# Designing a minibinder against a ferredoxin subunit

How does a small protein grip a surface that mixes charged, aromatic and aliphatic groups? Covering a hydrocarbon side chain releases ordered water, but covering a polar group strips away water that the binder must replace with a suitable partner. This site poses both problems: its strands and loops carry several aspartates, an arginine and a tyrosine, along with leucines and prolines.

The target is the ferredoxin subunit of a non-heme iron oxygenase from a Chloroflexota bacterium. Every structure and outcome here is a computational prediction, untested by experiment.

Target sequence: MSTPVCLISELPVGATKQLIVDGKQVGLFNVRGTVYAIGNICTHAYAELHDGYVDDDDCTVDCPLHGARFDLKTGAHLTLPAVADVARYQVTVDATHIFVAPYEVPA

Starting binder, 91 residues: PRITRSGDEILLEFYDPKTRRRIRVRMREEPYGIPGYAEIDGEVIMHFYYDRAVEKSKKHVKKLARQVLKAHGISDETVEEVARALDRVLQ

Predicted complex (target, then binder):
């Protein structure tokens, strides 16, 4: 049973937030009403992605330190200088709360 | 708009008459891309990376520059001047 990580009201459209899930820093991104969750630390150098530049058309974020771009849906790195992905998380929402769990790929 | 090249460094300079502020974009050519950042009156307002191997990278950098400059109140005319200069130098 997953534990809620925050209220929906705490993450309005266009907002971002960082939080801890299972000891890992996770970034939340509300893009046009859909909440995405990825590992929050840029894989090129220490920088927090929730402070980066979100492109709501392409559903991406640019790292604020050196501009590496990541896919918010999957955590995939999309440009240099990053050469490794950030973690992907599953997000579910109910009427009032947001829930985040590590993404699990079926065998 | 003024474009200055010195070694692998590229400097773009602009003046926005609406806000009376100077915009500078500083970049460095590298084998696989062009890291850069933009300043308004000497204060860094954004960082970016142009990836030569990513087809949409130039479009994305230009879009980001427009968004950030408009958020800082820079006039539409100057914002487009910056986007055009980026289009010429990011290759």
């Amino acid at each position: 049973m997953s534990t809620p990580v925050c209220l929906i009201s705490e993450l309005p459209v266009g907002a971002t937030k960082q939080l801890i899930v299972d000891g890992k820093q996770v970034g939340l991104f509300n893009v046009r009403g859909t909440v995405y969750a990825i590992g929050n630390i840029c894989t090129h150098a220490y920088a927090e992605l929730h402070d980066g530049y979100v492109d709501d058309d392409d559903c991406t974020v640019d790292c604020p330190l050196h501009g590496a771009r990541f896919d918010l849906k999957t955590g995939a790195h999309l440009t240099l200088p990053a050469v490794a992905d950030v973690a992907r998380y599953q997000v579910t929402v109910d009427a009032t709360h947001i829930f985040v769990a590590p993404y699990e790929v079926p065998a | 708009p003024r474009i200055t090249r010195s070694g692998d460094e590229i400097l773009l300079e602009f003046y926005d008459p609406k806000t009376r502020r100077r915009i500078r974009v500083r970049m460095r050519e590298e084998p696989y891309g062009i890291p850069g950042y933009a300043e308004i009156d000497g204060e860094v307002i954004m960082h970016f990376y142009y990836d030569r191997a990513v087809e949409k990278s130039k479009k994305h950098v230009k879009k980001l520059a427009r968004q950030v400059l408009k958020a800082h109140g820079i006039s539409d005319e100057t914002v487009e001047e910056v986007a055009r200069a980026l289009d010429r130098v990011l290759q």

The binder uses two main elements. On its fifth strand, H47, Y49 and D51 meet the target's L65, G67 and T79 to P81, while the binder's loop residues Y32 and V54 touch target L80 and T79, respectively. On its first helix, H60, K63 and L64 face the target's Y53, D55, D57, D58 and R69.

Each candidate is made from, and compared with, the best design so far, which we call the reference.

## 1. H to Y at position 60

Computed for H to Y at position 60: much weaker binding to the target. In the reference, this helix histidine hydrogen-bonds to target D58 and lies against target R69. With tyrosine, no reliable complex emerges. Tyrosine is also aromatic and can hydrogen-bond, but its polar group sits farther out, so the site may depend on histidine's particular size and geometry.

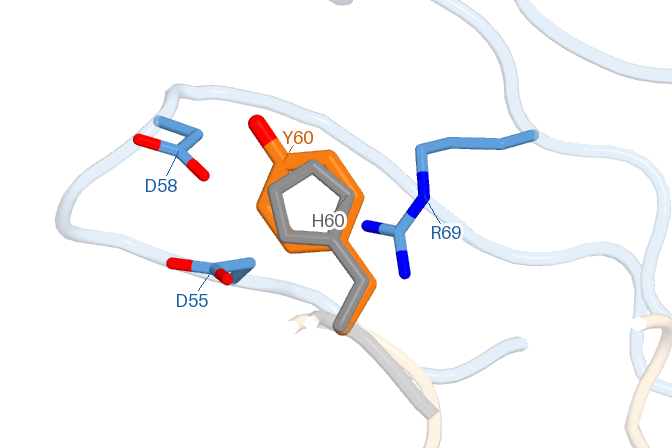
H to Y at position 60, overlaid on the reference pose near target D55, D58 and R69, with the old side chain gray, the new one orange and target residues blue. Dashes in these pictures mark polar contacts in a single prediction; the text goes by what most predictions agree on, which may be fewer bonds.

## 2. H to L at position 60

Our calculations indicate that H to L at position 60 strongly disfavors complex formation. Leucine is closer to histidine in size, yet the binding mode is again uncertain. Its side chain cannot hydrogen-bond to target D58, which suggests that filling the space is not enough.

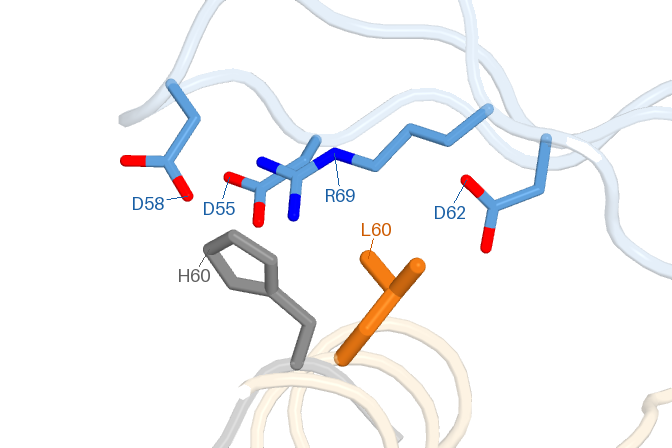
H to L at position 60, with target D55, D58, D62 and R69.

## 3. D to P at position 51

If I had to sum up the prediction for D to P at position 51, it would be "much worse". The strand aspartate rests against target T79 and L80 and hydrogen-bonds to the L80 backbone. The proline variant has no dependable placement. Proline lacks both a carboxylate and a backbone NH, and it suits strands poorly, so it could disturb the contact in several ways.

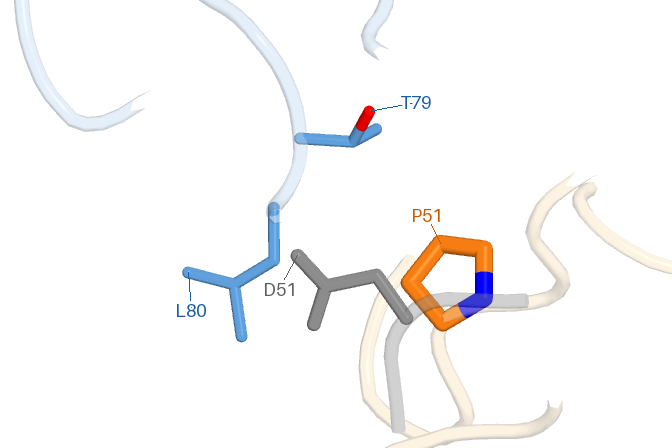
D to P at position 51, with target T79 and L80.

## 4. F to D at position 48

In silico, F to D at position 48 should sharply lower affinity for the target. Binder F48 only grazes target H66 and G67, so lost contacts hardly explain why the complex becomes uncertain. The phenylalanine may support the binder's own structure, or an added negative charge may be unwelcome near an acidic surface.

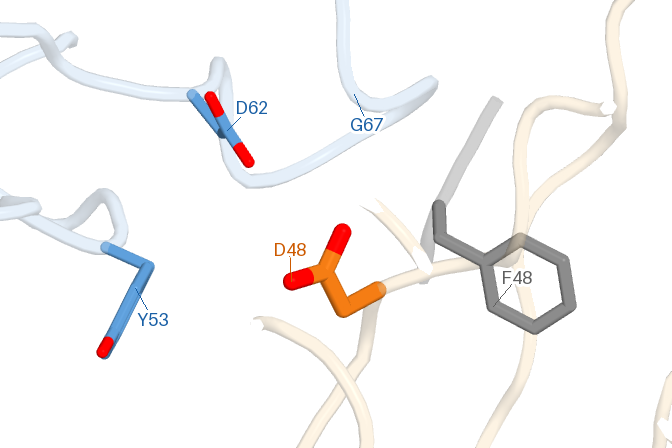
F to D at position 48, with target Y53, D62 and G67.

## 5. K to L at position 63

Computed for K to L at position 63: far weaker binding. The helix lysine lies along target D55 and forms salt bridges with D55 and D57. Leucine offers these carboxylates only hydrocarbon, and the model finds no convincing pose. The charge pairing probably helps to position the helix.

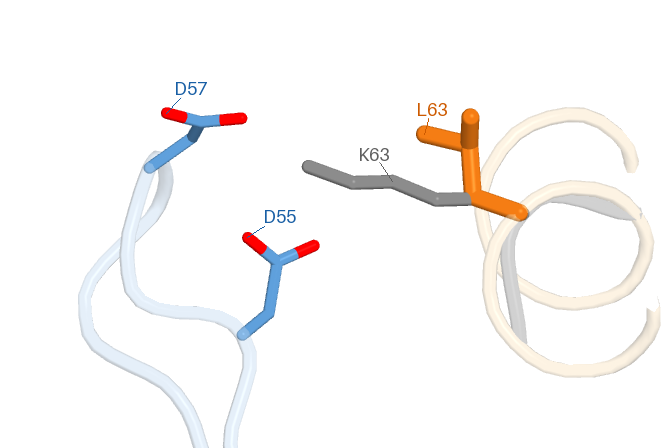
K to L at position 63, overlaid on the reference pose with target D55 and D57.

## 6. H to M at position 47 and Y to L at position 49

Our calculations indicate that H to M at position 47, together with Y to L at position 49, strongly disfavors the complex. In the reference, H47 touches target L65 and hydrogen-bonds to its backbone, while Y49 covers target G67, L80 and P81. The candidate trades both rings for nonpolar chains and has no trustworthy pose. Lost hydrogen bonding and poorer packing are both plausible causes, but we cannot apportion the blame.

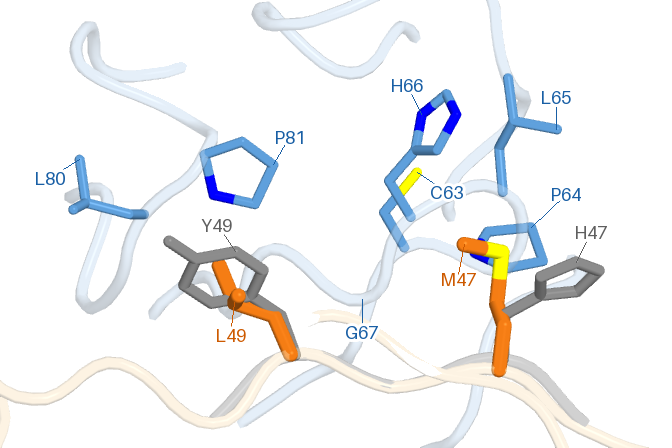
H to M at position 47 and Y to L at position 49, overlaid on the reference pose with target C63 to G67, L80 and P81.

## 7. K to H at position 63

Summed up briefly, the forecast for K to H at position 63 is "far worse". Histidine is polar, but it is shorter than lysine and mostly uncharged at neutral pH. As with leucine, the pose is unresolved. Both results fit the idea that target D55 and D57 need a positive charge on a long side chain.

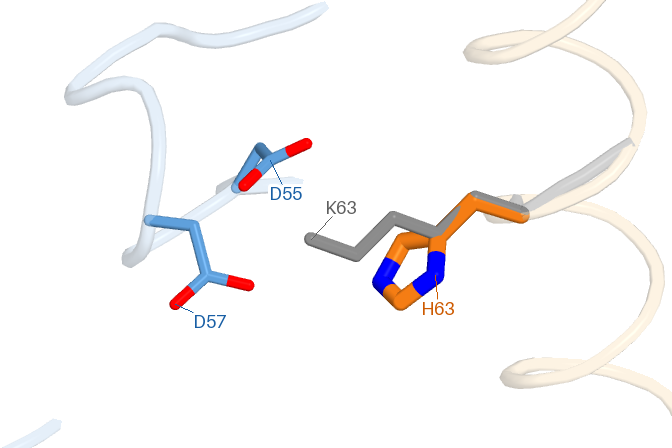
K to H at position 63, overlaid on the reference pose with target D55 and D57.

## 8. F to Y at position 48 and D to E at position 51

In silico, F to Y at position 48 plus D to E at position 51 should lower affinity. Both are conservative, adding a hydroxyl to a ring at the edge of the interface and a methylene to the acid beside target T79 and L80. Even so, the complex cannot be placed with confidence. Glutamate may overreach the L80 backbone, although either substitution could be responsible.

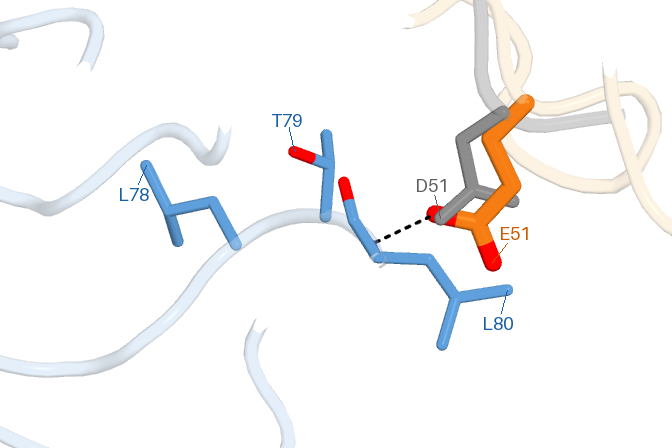
D to E at position 51, with target L78, T79 and L80.

## 9. H to Y at position 47

Computed for H to Y at position 47: weaker binding. This time we can compare contacts directly. Tyrosine still lies against target L65, but the hydrogen bond to the L65 backbone is gone. That bond probably matters, a reading consistent with the methionine in candidate 6.

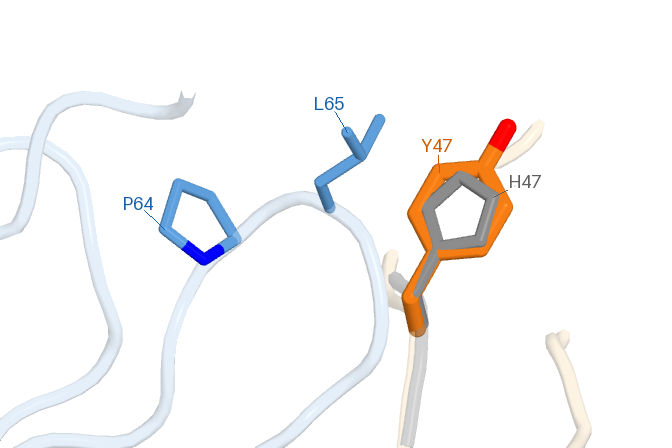
H to Y at position 47, with target P64 and L65.

## 10. D to N at position 51 and L to Q at position 64

Our calculations indicate that D to N at position 51, combined with L to Q at position 64, greatly disfavors association. Asparagine keeps aspartate's shape beside target T79 and L80 but drops its charge. Glutamine puts a neutral amide where leucine rests on target Y53. No reliable pose results, and with both elements of the interface altered, the cause remains open.

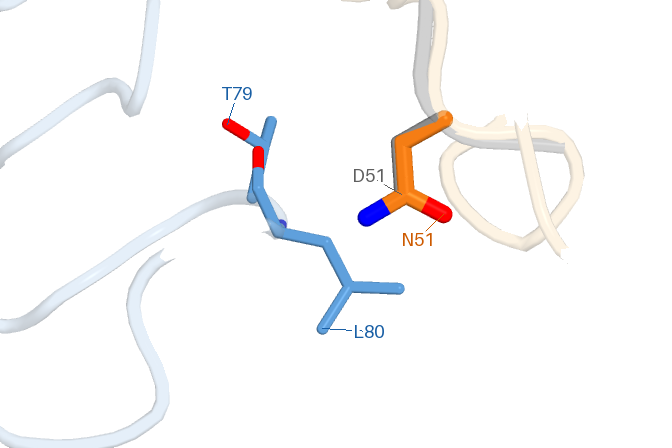
D to N at position 51, overlaid on the reference pose with target T79 and L80.

## 11. L to E at position 64

In brief, L to E at position 64 is predicted to be much worse. The leucine that contacts target Y53 becomes an acid, and the binder has no well-defined placement. Target D62 lies nearby, so repulsion between carboxylates is a plausible explanation.

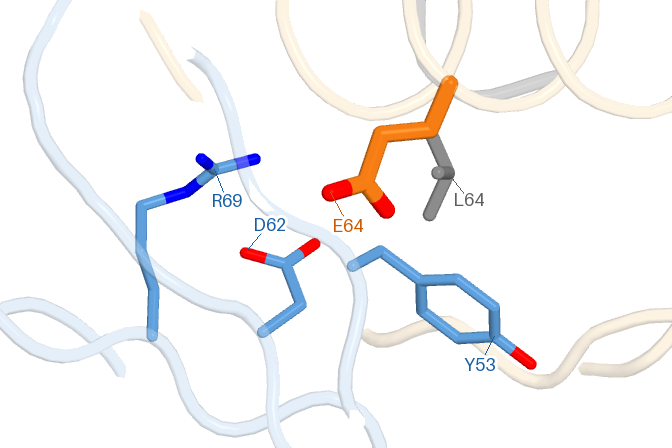
L to E at position 64, overlaid on the reference pose with target Y53, D62 and R69.

## 12. H to D at position 60

In silico, H to D at position 60 should lower affinity considerably. Aspartate could in principle pair with target R69, but it would also face D58, the histidine's hydrogen-bond partner. The pose is again uncertain. Taken with tyrosine and leucine, this suggests that the position needs a compact ring able to donate a hydrogen bond.

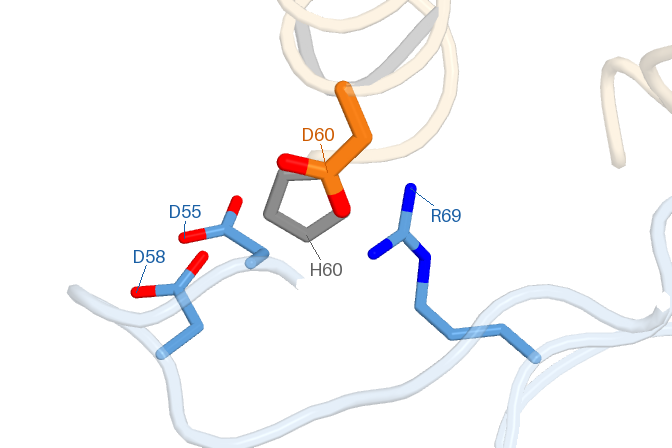
H to D at position 60, overlaid on the reference pose with target D55, D58 and R69.

## 13. Q to R at position 67

Computed for Q to R at position 67: tighter binding. The helix glutamine only brushes target V54, whereas arginine hydrogen-bonds to that residue's backbone. Its longer reach probably allows the bond, and its charge should suit the neighboring target aspartates. This candidate becomes the reference, and R67 is carried forward.

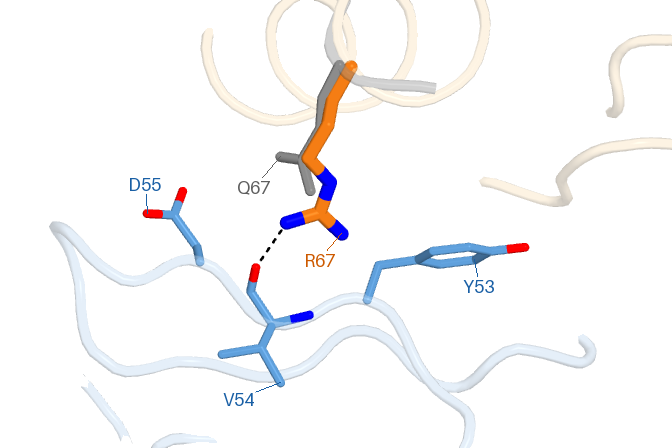
Q to R at position 67, with target Y53, V54 and D55.

## 14. D to Y at position 51

Our calculations indicate that D to Y at position 51 strongly disfavors the complex. A large ring replaces the small acid against target T79 and L80, and no credible pose remains. Every candidate that alters this aspartate loses ground, though only proline and tyrosine are tested alone. The contact with the L80 backbone seems to demand a precise fit, and the reference keeps D51.

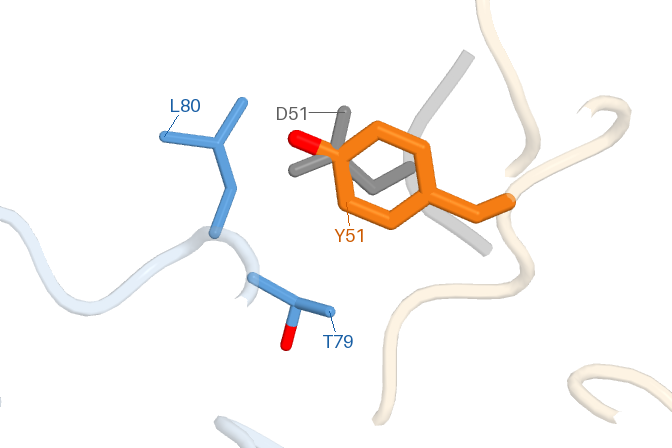
D to Y at position 51, with target T79 and L80.

## 15. L to K at position 64

In a word, the prediction for L to K at position 64 is "better". Lysine preserves the packing on target Y53 and adds a salt bridge to target D62. Binder H60 also shifts, giving up its hydrogen bond to target D58 for one to D62 and settling against Y53 and D62.

Compare glutamate, which also has methylenes to lay against a ring but carries the opposite charge. The contrast suggests that positive charge is what helps here. K64 joins R67 in the new reference.

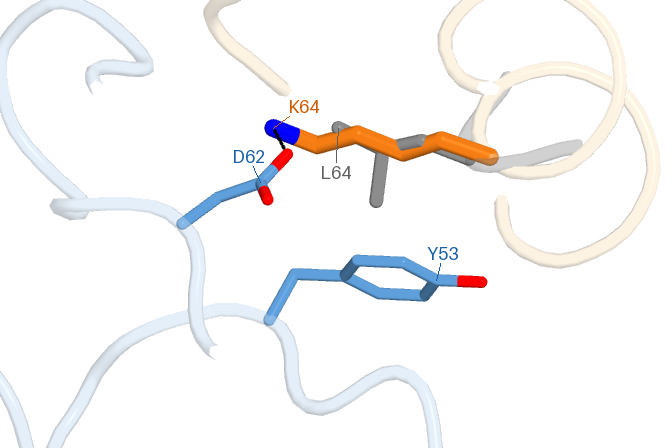
L to K at position 64, with target Y53 and D62.

## 16. Y to E at position 32 and A to K at position 71

In silico, Y to E at position 32 together with A to K at position 71 should raise affinity. In the binder's loop, glutamate touches target L80 just as tyrosine does. On the helix, neither alanine nor lysine at position 71 makes a persistent target contact. The contacts therefore do not explain the gain, and neither substitution can take the credit alone. Both are kept.

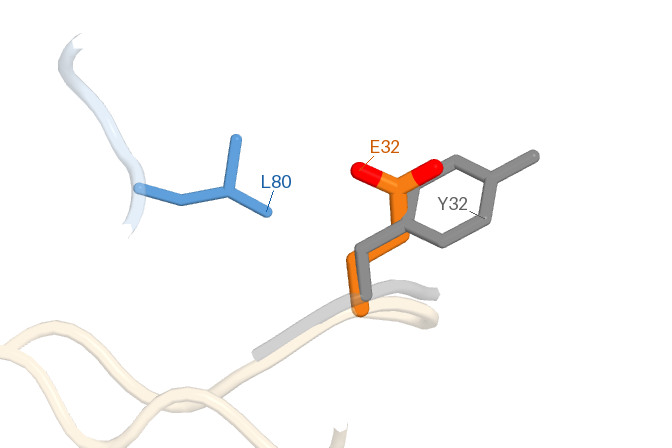
Y to E at position 32, with target L80.

## What the target wants from a binder

The best design is candidate 16, carrying E32, K64, R67 and K71. It is predicted to bind far better than the starting design, with a confidently modelled interface.

Final sequence: PRITRSGDEILLEFYDPKTRRRIRVRMREEPEGIPGYAEIDGEVIMHFYYDRAVEKSKKHVKKKARRVLKKHGISDETVEEVARALDRVLQ

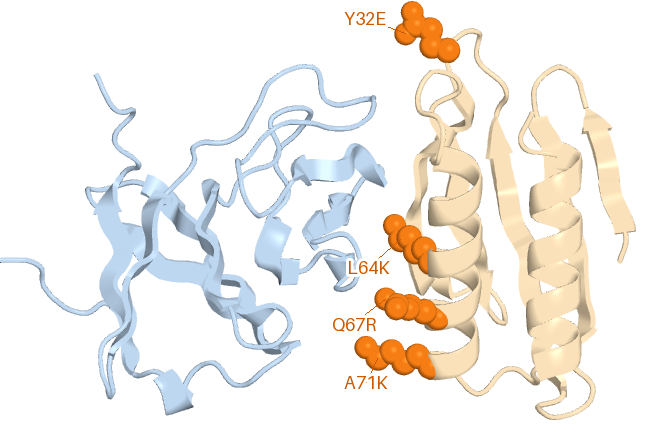
The whole final complex, with the target pale blue, the binder pale orange and the side chains that differ from the start as orange spheres.

On the binder's helix, the predictions favor long, positively charged side chains at positions 63, 64 and 67. In the final model, K63 pairs with target D55 and D57, and K64 pairs with target D62 while resting on Y53. R67 now packs against and hydrogen-bonds to target Y53, and it forms salt bridges with D56 and D57. Position 60 favors histidine, which here hydrogen-bonds to target D62 and R69.

On the binder's strand, the predictions favor keeping H47 and D51, which hydrogen-bond to the target backbone at L65 and L80. Binder Y49 covers target L80 and P81 and is worth retaining, although it is never varied alone. In the binder's loops, V54 touches target T79, and position 32 meets target L80 as either tyrosine or glutamate.

The predictions argue against acids at binder positions 48, 60 and 64, against losing the positive charge at 63, and against bulkier rings or nonpolar replacements where a residue makes a hydrogen bond. Overall, they favor preserving the close polar fit while offering the target's aspartates positive partners that can reach them.